# Designing a Minibinder against an FCP1 Homology Domain-Containing Protein

The target is an FCP1 homology domain-containing protein from unclassified Bacillota.

Target sequence: MINNIIFLDIDGVLNSDKYFSSIEDKEDTYTDPVAKLLLDIDMTKVKLLLKVVRISHAKIVISSTWRRMKLYPSIKEALINIGLPIVGETPFLEGQRGEEIRAYLADNQVDNFCIIDDEVFKDYQELEDNLIKTNFYQDGLTKEHANEVVKRLSK

Starting binder, the first parent: DDDDDDDDKEEVKEADEELDELMKELRKMLKKIAKSPGPDSRKELLEYFKPQRKLIQAMLEYMDKYDDDIDLDDDDDDD

Computed backbone of the complex, before any changes:
């Protein structure tokens, strides 16, 4: 069994400045905090990710700071119900993203992996070879990024 | 001959556009849920999203069945 893992950030990947500008700011959407947080996720990016995980037979591990939010379990369950194969989260090591990913890799069976993140953390080091870098100030996850994930996970 | 290939690509494109519309409907329903507080808002979200998973999966499988080119690979920039 090949275990393909996508380490997934959320801000700057499943959303972007362009997305937030497009949804504008109607005054009162704060009645349900879980739904409010889900509205920060760009569903066109969820569609891209659904295609990627299907083609690559990949599972998702959340590396995002979203995994530390009180409402995260509800967000995770909703994303799973949409169809994303979220199997876990990186441990929290004070926001040291590279060390958090390494800790997951040390404790779990991972044959191939990619990292989708809009930042290049200082402690990534050799993990930069697995990074597909998005840009929060542009489009977040794009078709071109998704194609690169599929390519790297098909090794 | 190649006209049949064009029809298959059009059907895949239409399925992809229907999936886009489904994603827009999910967002619209999220807005509706966010504005209408229910006693079990979390359950309402989950009960709404569950059937969407099956529909999304069916559309992805349809696209995969009719077009081996569902991959997201763009070869034009591989130099």
């Amino acid at each position: 069994m090949i275990n393909n893992i996508i380490f997934l950030d959320i801000d700057g990947v499943l959303n972007s400045d362009k997305y937030f500008s497009s949804i504008e700011d109607k005054e009162d959407t704060y009645t349900d905090p879980v739904a409010k947080l889900l509205l920060d996720i760009d569903m066109t990016k969820v569609k891209l990710l659904l295609k990627v995980v299907r083609i690559s037979h990949a599972k998702i591990v959340i590396s995002s700071t979203w995994r530390r939010m009180k409402l995260y379990p509800s967000i995770k369950e909703a994303l799973i119900n949409i169809g994303l194969p979220i199997v876990g989260e990186t441990p929290f090591l004070e926001g040291q993203r590279g060390e958090e990913i390494r800790a997951y890799l040390a404790d779990n069976q991972v044959d191939n992996f990619c990292i989708i993140d809009d930042e290049v953390f200082k402690d990534y080091q050799e993990l930069e070879d697995n990074l597909i870098k998005t840009n929060f100030y542009q489009d977040g996850l794009t078709k071109e990024h998704a194609n690169e994930v599929v390519k790297r996970l098909s090794k | 001959d190649d006209d049949d290939d064009d029809d298959d690509k059009e059907e895949v494109k239409e399925a992809d556009e229907e999936l886009d519309e489904l994603m827009k409907e999910l967002r619209k329903m999220l807005k509706k849920i966010a504005k209408s507080p229910g006693p079990d808002s979390r359950k309402e979200l989950l009960e709404y999203f569950k059937p969407q998973r099956k529909l999304i999966q069916a559309m992805l499988e349809y696209m995969d069945k009719y077009d081996d080119d569902i991959d997201l690979d763009d070869d034009d920039d591989d130099d």

Structures and outcomes alike are computed, resting on how a model rates each interface, and nothing here has been measured.

## Along the two helices

The first variant carries D16Q and R53H. In the parent, Asp16 on binder helix 1 forms salt bridges with target Lys47 and Lys51, and its backbone hydrogen-bonds to Lys47. Arg53 on binder helix 2 lies against target Asn81, Ile82 and Gly83. Scored against the parent, this variant is predicted to bind far worse, so the parent stays. The model does not place it reliably, so its new contacts cannot be read. One likely factor is that glutamine has no negative charge to offer the two lysines.

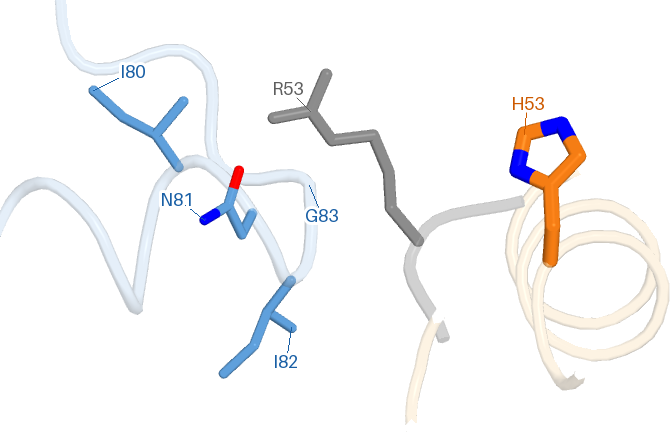
R53H modelled on the earlier design's pose, with the old side chain in gray, the new one in orange, and target Ile80, Asn81, Ile82 and Gly83 in blue. Here and below, any dashes link polar atoms that lie close in one sampled model; only those that persist from model to model count as bonds in the text.

The next variant combines I33R, I56G, E61W and L72Q. Ile33, on helix 1, lightly touches target Asp32 and Ala35. On helix 2, Ile56 rests on target Ile82 and Glu61 on target Arg54. Leu72, in the C-terminal loop, covers target Lys51, Ile55, Ala146 and Asn147, and its backbone hydrogen-bonds to Asn147. The binder with these four substitutions should bind the target far less avidly than the parent, which is kept. Again the modelled pose is too uncertain to show replacement contacts. Glycine at 56 probably contributes, since it has no side chain to set against Ile82, but the four effects cannot be separated.

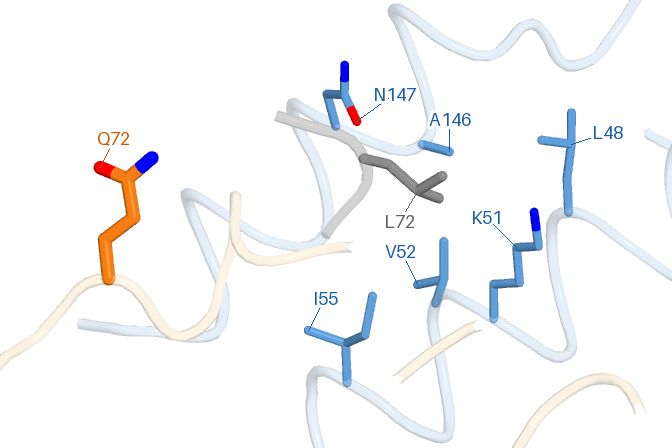
L72Q modelled on the earlier design's pose, near target Leu48, Lys51, Val52, Ile55, Ala146 and Asn147.

Now come M23Q, R42P, M63F and D74A. Met23 on helix 1 sits against target Met43 and Lys47. Arg42, near the start of helix 2, hydrogen-bonds to target Ser74. Met63 only grazes target Lys51, and Asp74 in the loop has no lasting contact. The predicted binding of this variant is far weaker than that of the parent, which remains in place. Without a dependable pose, the contacts do not say which substitution matters most.

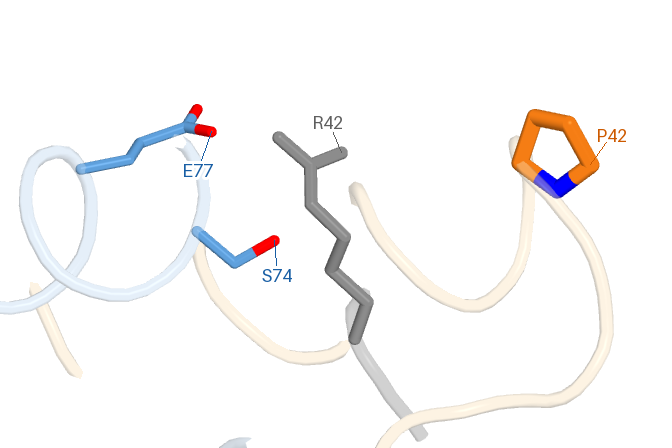
R42P modelled on the earlier design's pose, with target Ser74 and Glu77.

F49Y and R53S change two neighbouring parts of helix 2. Phe49 packs its ring on target Ala78 and Ile82, while Arg53 covers Asn81, Ile82 and Gly83. Set against the parent, the pair is judged worse in predicted binding, and the parent is retained. The model is unsure of the new arrangement. Serine is much shorter than arginine, so it probably covers less of the target surface, though F49Y may share the blame.

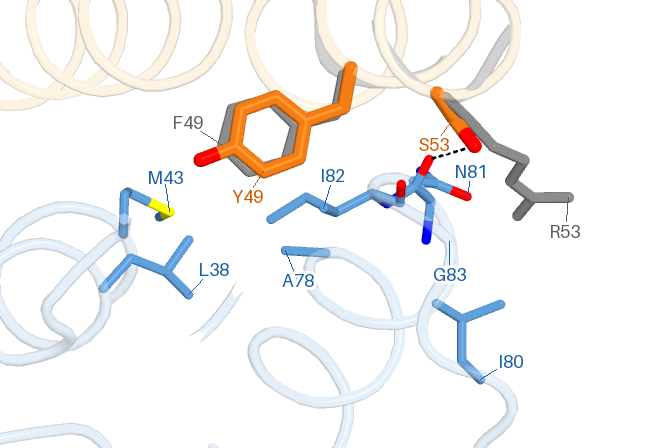
R53S and F49Y, with target Leu38, Met43, Ala78, Ile80, Asn81, Ile82 and Gly83.

## The C-terminal loop and the lysine patch

The following variant has R42L and D73P. Arg42 holds its hydrogen bond to target Ser74, and the backbone of Asp73, in the loop, hydrogen-bonds to target Asn147. With both substitutions the binder should bind the target far more avidly than the parent, and it becomes the new parent. Leu42 now packs against Ser74, and Pro73 against target Ile55 and Val150. Nearby, Met63 reaches Lys51 and Asp67 forms a salt bridge with it, while Leu72 gives up its contacts with Lys51, Ala146 and Asn147. A nonpolar residue at 73 plausibly suits Ile55 and Val150 better than a charged one, but the share owed to R42L is unknown.

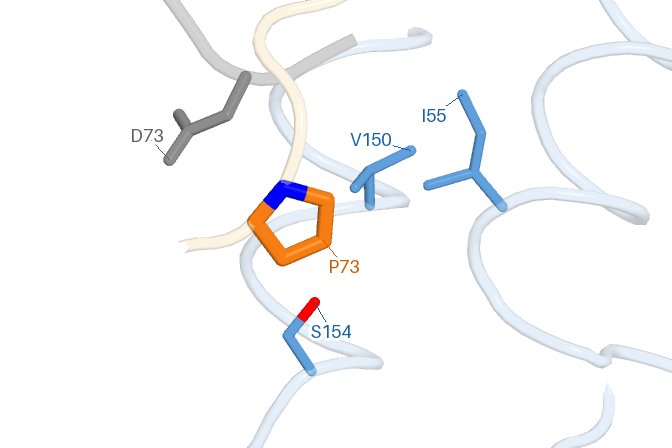
D73P in the new pose, with the old binder laid over it and target Ile55, Val150 and Ser154 drawn.

D16N and I70Y are tried on this new parent. Asp16 makes salt bridges with target Lys47 and Lys51, and Ile70 in the loop packs on Lys51, Ile55, Ala146 and Val150. The variant's binding to the target is predicted to be far weaker than the parent's, so neither substitution is carried forward. Asn16 keeps hydrogen bonds to both lysines, but without the charge. Tyr70 is left brushing Lys51 alone, and the salt bridge from Asp67 to Lys51 disappears too. The lost nonpolar contact at 70 is a likely part of the cost.

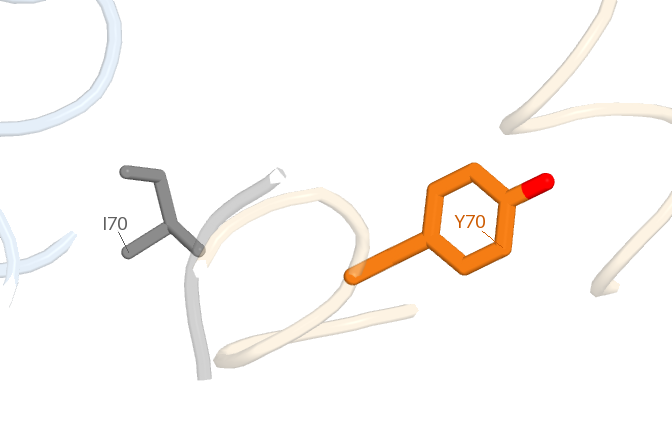
I70Y in the new pose, with the old binder laid over it; no target residue is close enough to be drawn.

## Phe49 and its neighbours

M23L and F49Q come next. Met23 packs on target Met43 and Lys47; Phe49 packs on Ala78, Asn81 and Ile82. Compared with the parent, this variant is judged far worse in predicted binding, and the parent stands. Leu23 keeps both of its predecessor's contacts, while Gln49 keeps Ala78 and Asn81 but loses Ile82. A polar amide is probably a poor partner for that isoleucine. Ser41 also loses its hydrogen bond to target Asp32, so the effect cannot be pinned on one position.

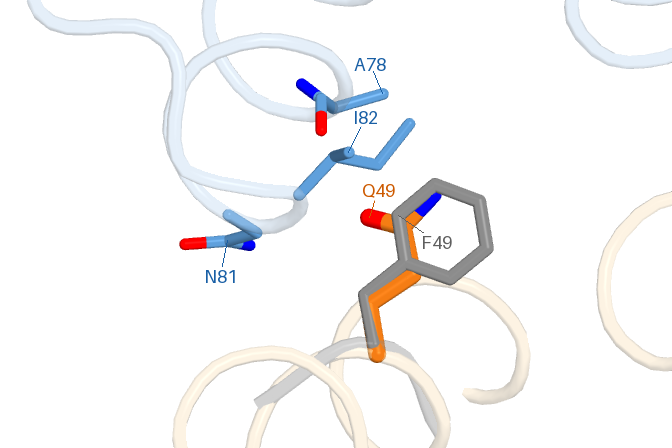
F49Q, with target Ala78, Asn81 and Ile82.

The next variant joins L46M, F49Y, D67F and D69E. Leu46 on helix 2 lies on target Glu77 and Ala78, and Phe49 on Ala78, Asn81 and Ile82. In the loop, Asp67 pairs with Lys51, while Asp69 forms salt bridges with Lys51 and Lys143 and a backbone hydrogen bond to Asn147. This binder should bind the target far less avidly than the parent, which is unchanged. Met46 shifts to Ala78 and Asn81, Tyr49 merely grazes Asn81, Phe67 finds no steady partner, and Glu69 just brushes Asn147. Tyrosine's polar hydroxyl may suit the nonpolar Ile82 less well than phenylalanine does, but several contacts fail together.

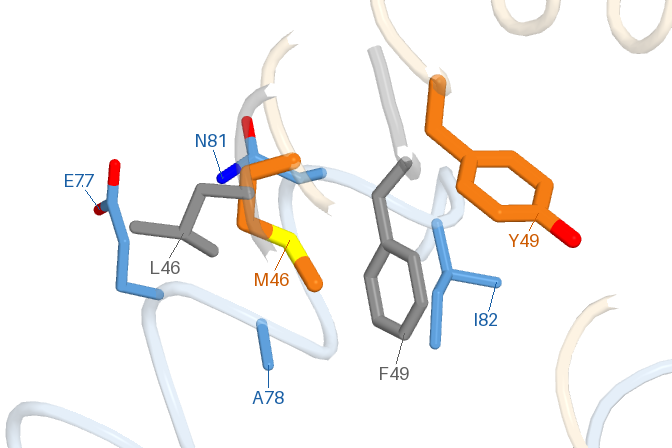
L46M and F49Y, with target Glu77, Ala78, Asn81 and Ile82.

## Both helices and the loop together

D20S, L45I, L72I and P73M touch three regions. Asp20 on helix 1 has a salt bridge with target Lys47. Leu45 on helix 2 slightly touches target Leu38. Leu72 packs on Ile55, and Pro73 on Ile55 and Val150. The predicted binding of this variant is stronger than that of the parent, and all four substitutions go forward. Ser20 hydrogen-bonds to Lys47, and Ile45 now packs on target Val34, Ala35 and Leu38. Ile72 has only a light contact with Lys51, and Met73 has none that lasts. The fuller nonpolar contact at 45 is the likeliest gain, though nothing isolates it.

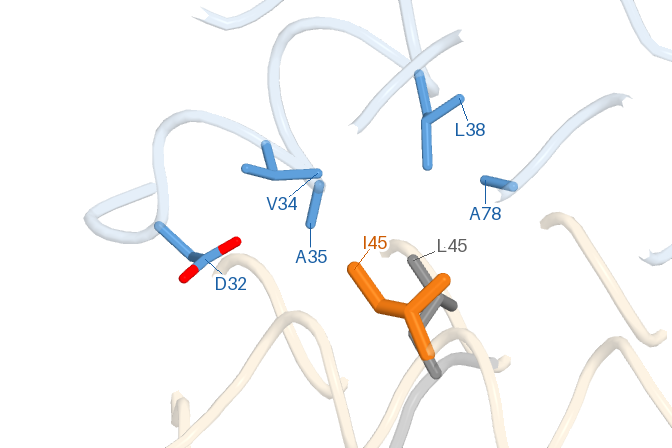
L45I, with target Asp32, Val34, Ala35, Leu38 and Ala78.

D16N returns, this time with F49A. Asp16 has its salt bridges to target Lys47 and Lys51 and its backbone hydrogen bond to Lys47; Phe49 packs on Ala78 and Ile82. Scored against the new parent, the pair is predicted to bind far worse, and it is dropped. Asn16 keeps the backbone bond and hydrogen-bonds to both lysines, again uncharged. Ala49 touches only Asn81. Alanine is probably too small to replace the ring against Ala78 and Ile82.

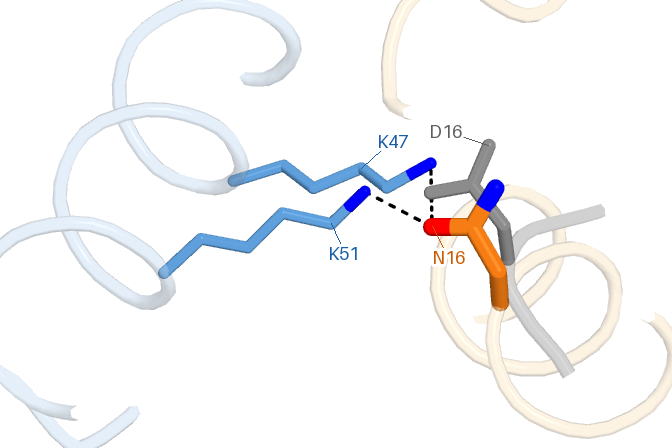
D16N, with target Lys47 and Lys51.

F49L, K50A, E61D and I72Y follow. Phe49 packs on target Ala78 and Ile82, Lys50 lightly touches Asn81, Glu61 lies on Arg54, and Ile72 brushes Lys51. The binder with these substitutions should bind the target about as avidly as the parent, so the parent is kept. Leu49 covers Ala78, Asn81 and Ile82; Ala50 touches nothing steadily; Asp61 forms a salt bridge with Arg54; and Tyr72 packs on Lys51. Leucine, being bulky and nonpolar, plausibly stands in for phenylalanine here. Some helix contacts with Val34 and Ala35 are lost, which may offset small gains.

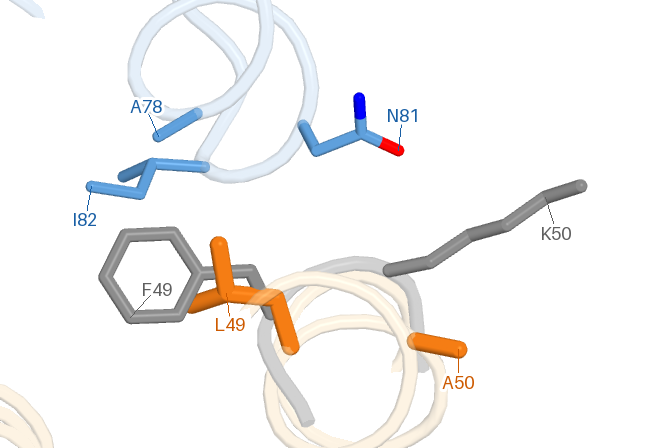
F49L and K50A, with target Ala78, Asn81 and Ile82.

L42T and D64E both lie on helix 2. Leu42 packs on target Ser74, and Asp64 lightly touches Arg54 and Ile55. The variant's predicted binding to the target is stronger than the parent's, and both substitutions are carried forward. Thr42 has only slight contact with Val34 and Ser74, whereas Glu64 forms a salt bridge with Arg54. That added pairing of opposite charges is the likely reason. Elsewhere, Lys35 gains a salt bridge with target Glu27 as Lys31 loses one with Asp25.

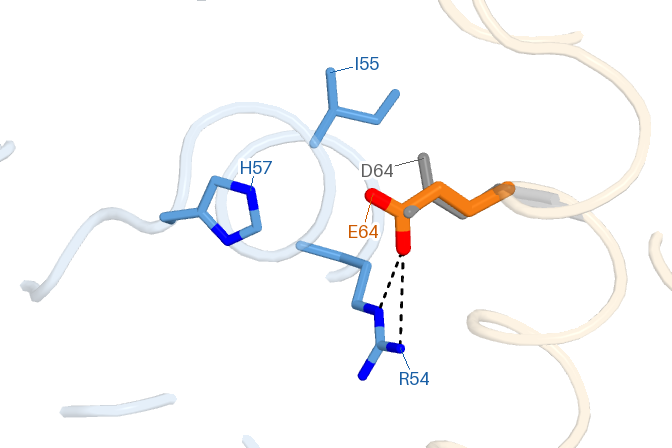
D64E, with target Arg54, Ile55 and His57.

## Arg53 and the rest of the helical face

K31N and R53Q are made on this parent. Lys31 on helix 1 packs on target Leu39, and Arg53 on Ile82 and Gly83. In the comparison with the parent, this variant is judged far worse in predicted binding, and the parent remains. The model settles on no clear pose. Both new side chains are shorter than the old ones, so reduced coverage is a reasonable guess.

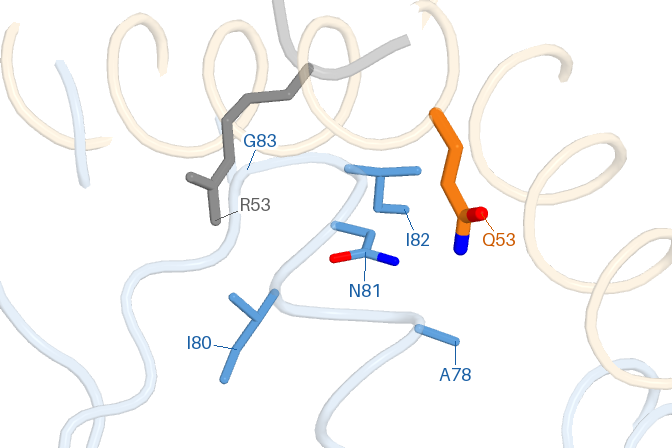
R53Q modelled on the earlier design's pose, with target Ala78, Ile80, Asn81, Ile82 and Gly83.

R53H appears again, now with Q57D. Arg53 packs on target Ile82 and Gly83, while Gln57, one turn further along helix 2, has no steady contact. This binder should bind the target far less avidly than the parent, which holds its place. No reliable new contacts emerge. Histidine's shorter reach may matter, but Q57D cannot be excluded.

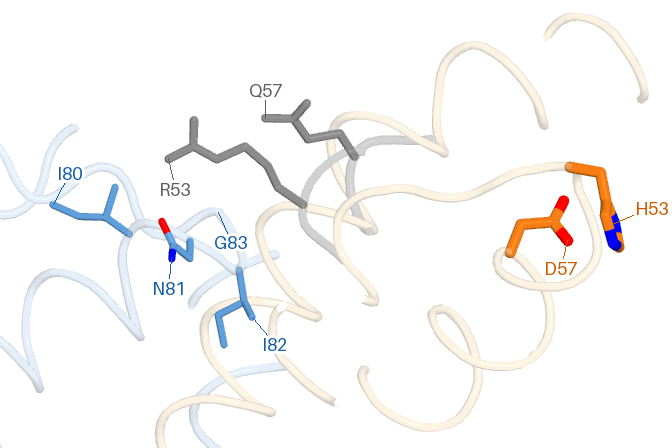
R53H and Q57D modelled on the earlier design's pose, with target Ile80, Asn81, Ile82 and Gly83.

F49A is now paired with E61D. Phe49 packs on target Met43, Ala78 and Ile82, and Glu61 on Arg54. The predicted binding is far weaker than that of the parent, so both substitutions are set aside. The pose is not dependable. Alanine's small size is the likelier problem, because E61D keeps its charge and was part of the earlier variant that matched its parent.

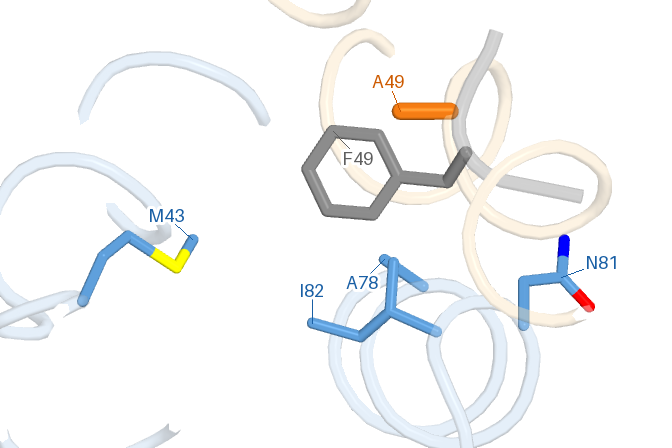
F49A modelled on the earlier design's pose, with target Met43, Ala78, Asn81 and Ile82.

A34P and K50R alter one residue on each helix. Ala34, at the end of helix 1, packs on target Tyr30 and shares backbone hydrogen bonds with Thr31 and Asp32. Lys50 packs on Asn81. Against the parent, the variant is judged far worse in predicted binding, and the parent stays. Its contacts cannot be read with confidence. Proline lacks the backbone hydrogen that other residues have, which may weaken the pairing at 34; the part played by K50R is unclear.

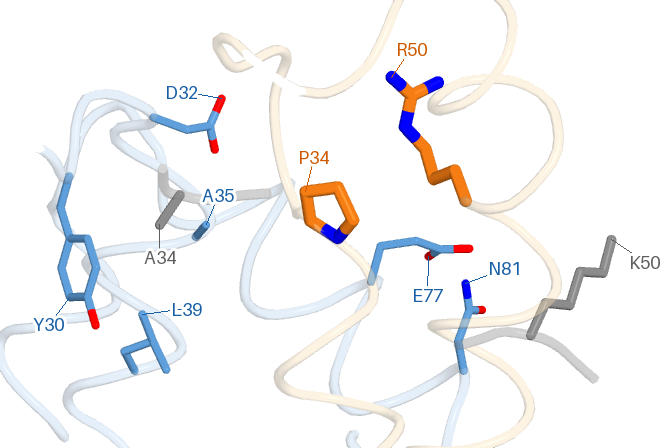
A34P and K50R modelled on the earlier design's pose, with target Tyr30, Asp32, Ala35, Leu39, Glu77 and Asn81.

I33A and R53H make the next variant. Ile33 packs on target Asp32, and Arg53 on Ile82 and Gly83. With these substitutions the binder should bind the target far less avidly than the parent, which is retained. Here the new contacts are visible: Ala33 lightly touches Asp32 and Ala35, while His53 packs on Asn81 and Gly83 and its backbone pairs with that of Asn81. Contact with Ile82 is gone, and Lys50 leaves Asn81. Smaller side chains at both positions probably cover less of the target.

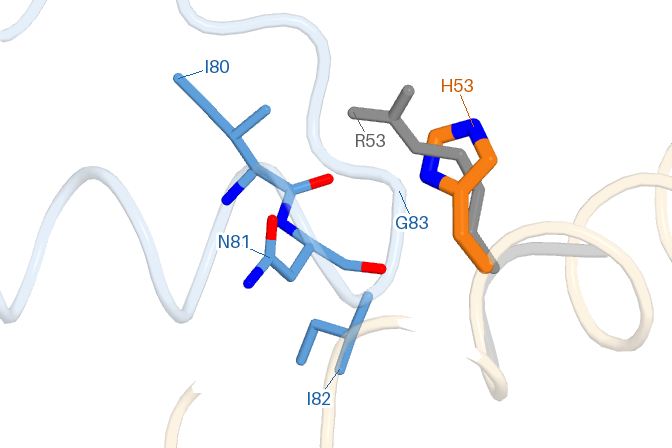
R53H, with target Ile80, Asn81, Ile82 and Gly83.

L19K, L46R, E64K and D71E are changed together. Leu19 packs on target Lys47. Leu46 packs on Glu77 and Ala78, with a backbone hydrogen bond to Asn81. Glu64 pairs with Arg54, and Asp71 slightly touches Asn147. The variant's predicted binding is far weaker than the parent's, and none of the four is kept. No trustworthy pose shows what replaces the old contacts. E64K puts a positive charge opposite Arg54, and L19K does the same opposite Lys47, so repulsion is a likely contributor.

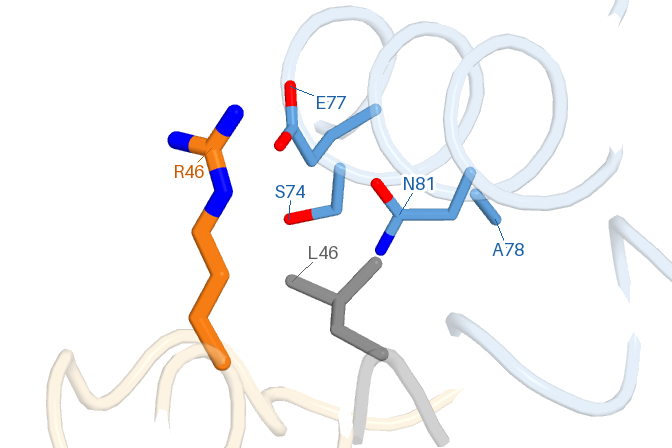
L46R modelled on the earlier design's pose, with target Ser74, Glu77, Ala78 and Asn81.

## The overall best and what this target wants

The best design is the parent that gained L42T and D64E. It differs from the start by D20S, R42T, L45I, D64E, L72I and D73M, and is predicted to bind far more strongly than the starting binder.

Final binder: DDDDDDDDKEEVKEADEELSELMKELRKMLKKIAKSPGPDSTKEILEYFKPQRKLIQAMLEYMEKYDDDIDIMDDDDDD

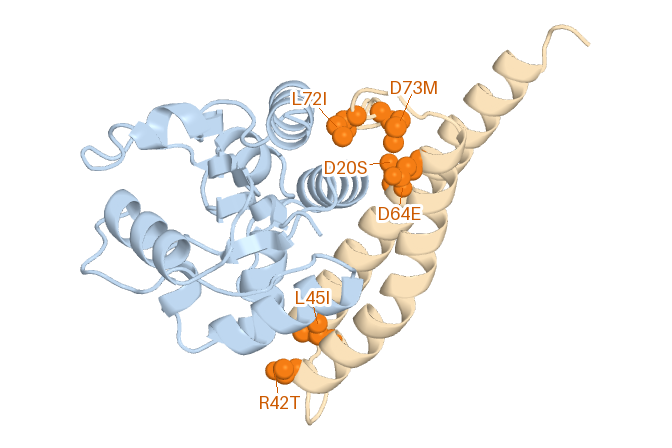
The whole final complex, with the target in pale blue, the binder in pale orange, and the side chains that differ from the start as orange spheres.

The predictions favor a binder whose charges answer the target's. Keep an acid at 16 for Lys47 and Lys51: neither amide tried there did well, though each came with another substitution. Near Arg54, keep acids at 61 and 64; glutamate at 64 came with a gain, and lysine there with a large loss. At 20, serine's hydrogen bond to Lys47 is acceptable in place of a salt bridge.

The nonpolar centre wants bulky, nonpolar side chains. At 49, phenylalanine or leucine suits Ala78 and Ile82, while tyrosine, glutamine and alanine all appeared in weaker variants. Isoleucine at 45 fits Val34 and Ala35, and leucine at 46 is best left alone. Arginine at 53 also looks valuable: serine, glutamine and histidine each accompanied a loss, always beside another change.

The edges are more forgiving. Position 42 accepts leucine or threonine, and 73 proline or methionine, within improved variants. At 72, isoleucine is in the best design and tyrosine was tolerated, whereas glutamine came with a large loss. Avoid proline at 34, where the backbone pairs with Thr31 and Asp32. Because most substitutions were tested in company, these are leanings to test one at a time, not settled rules.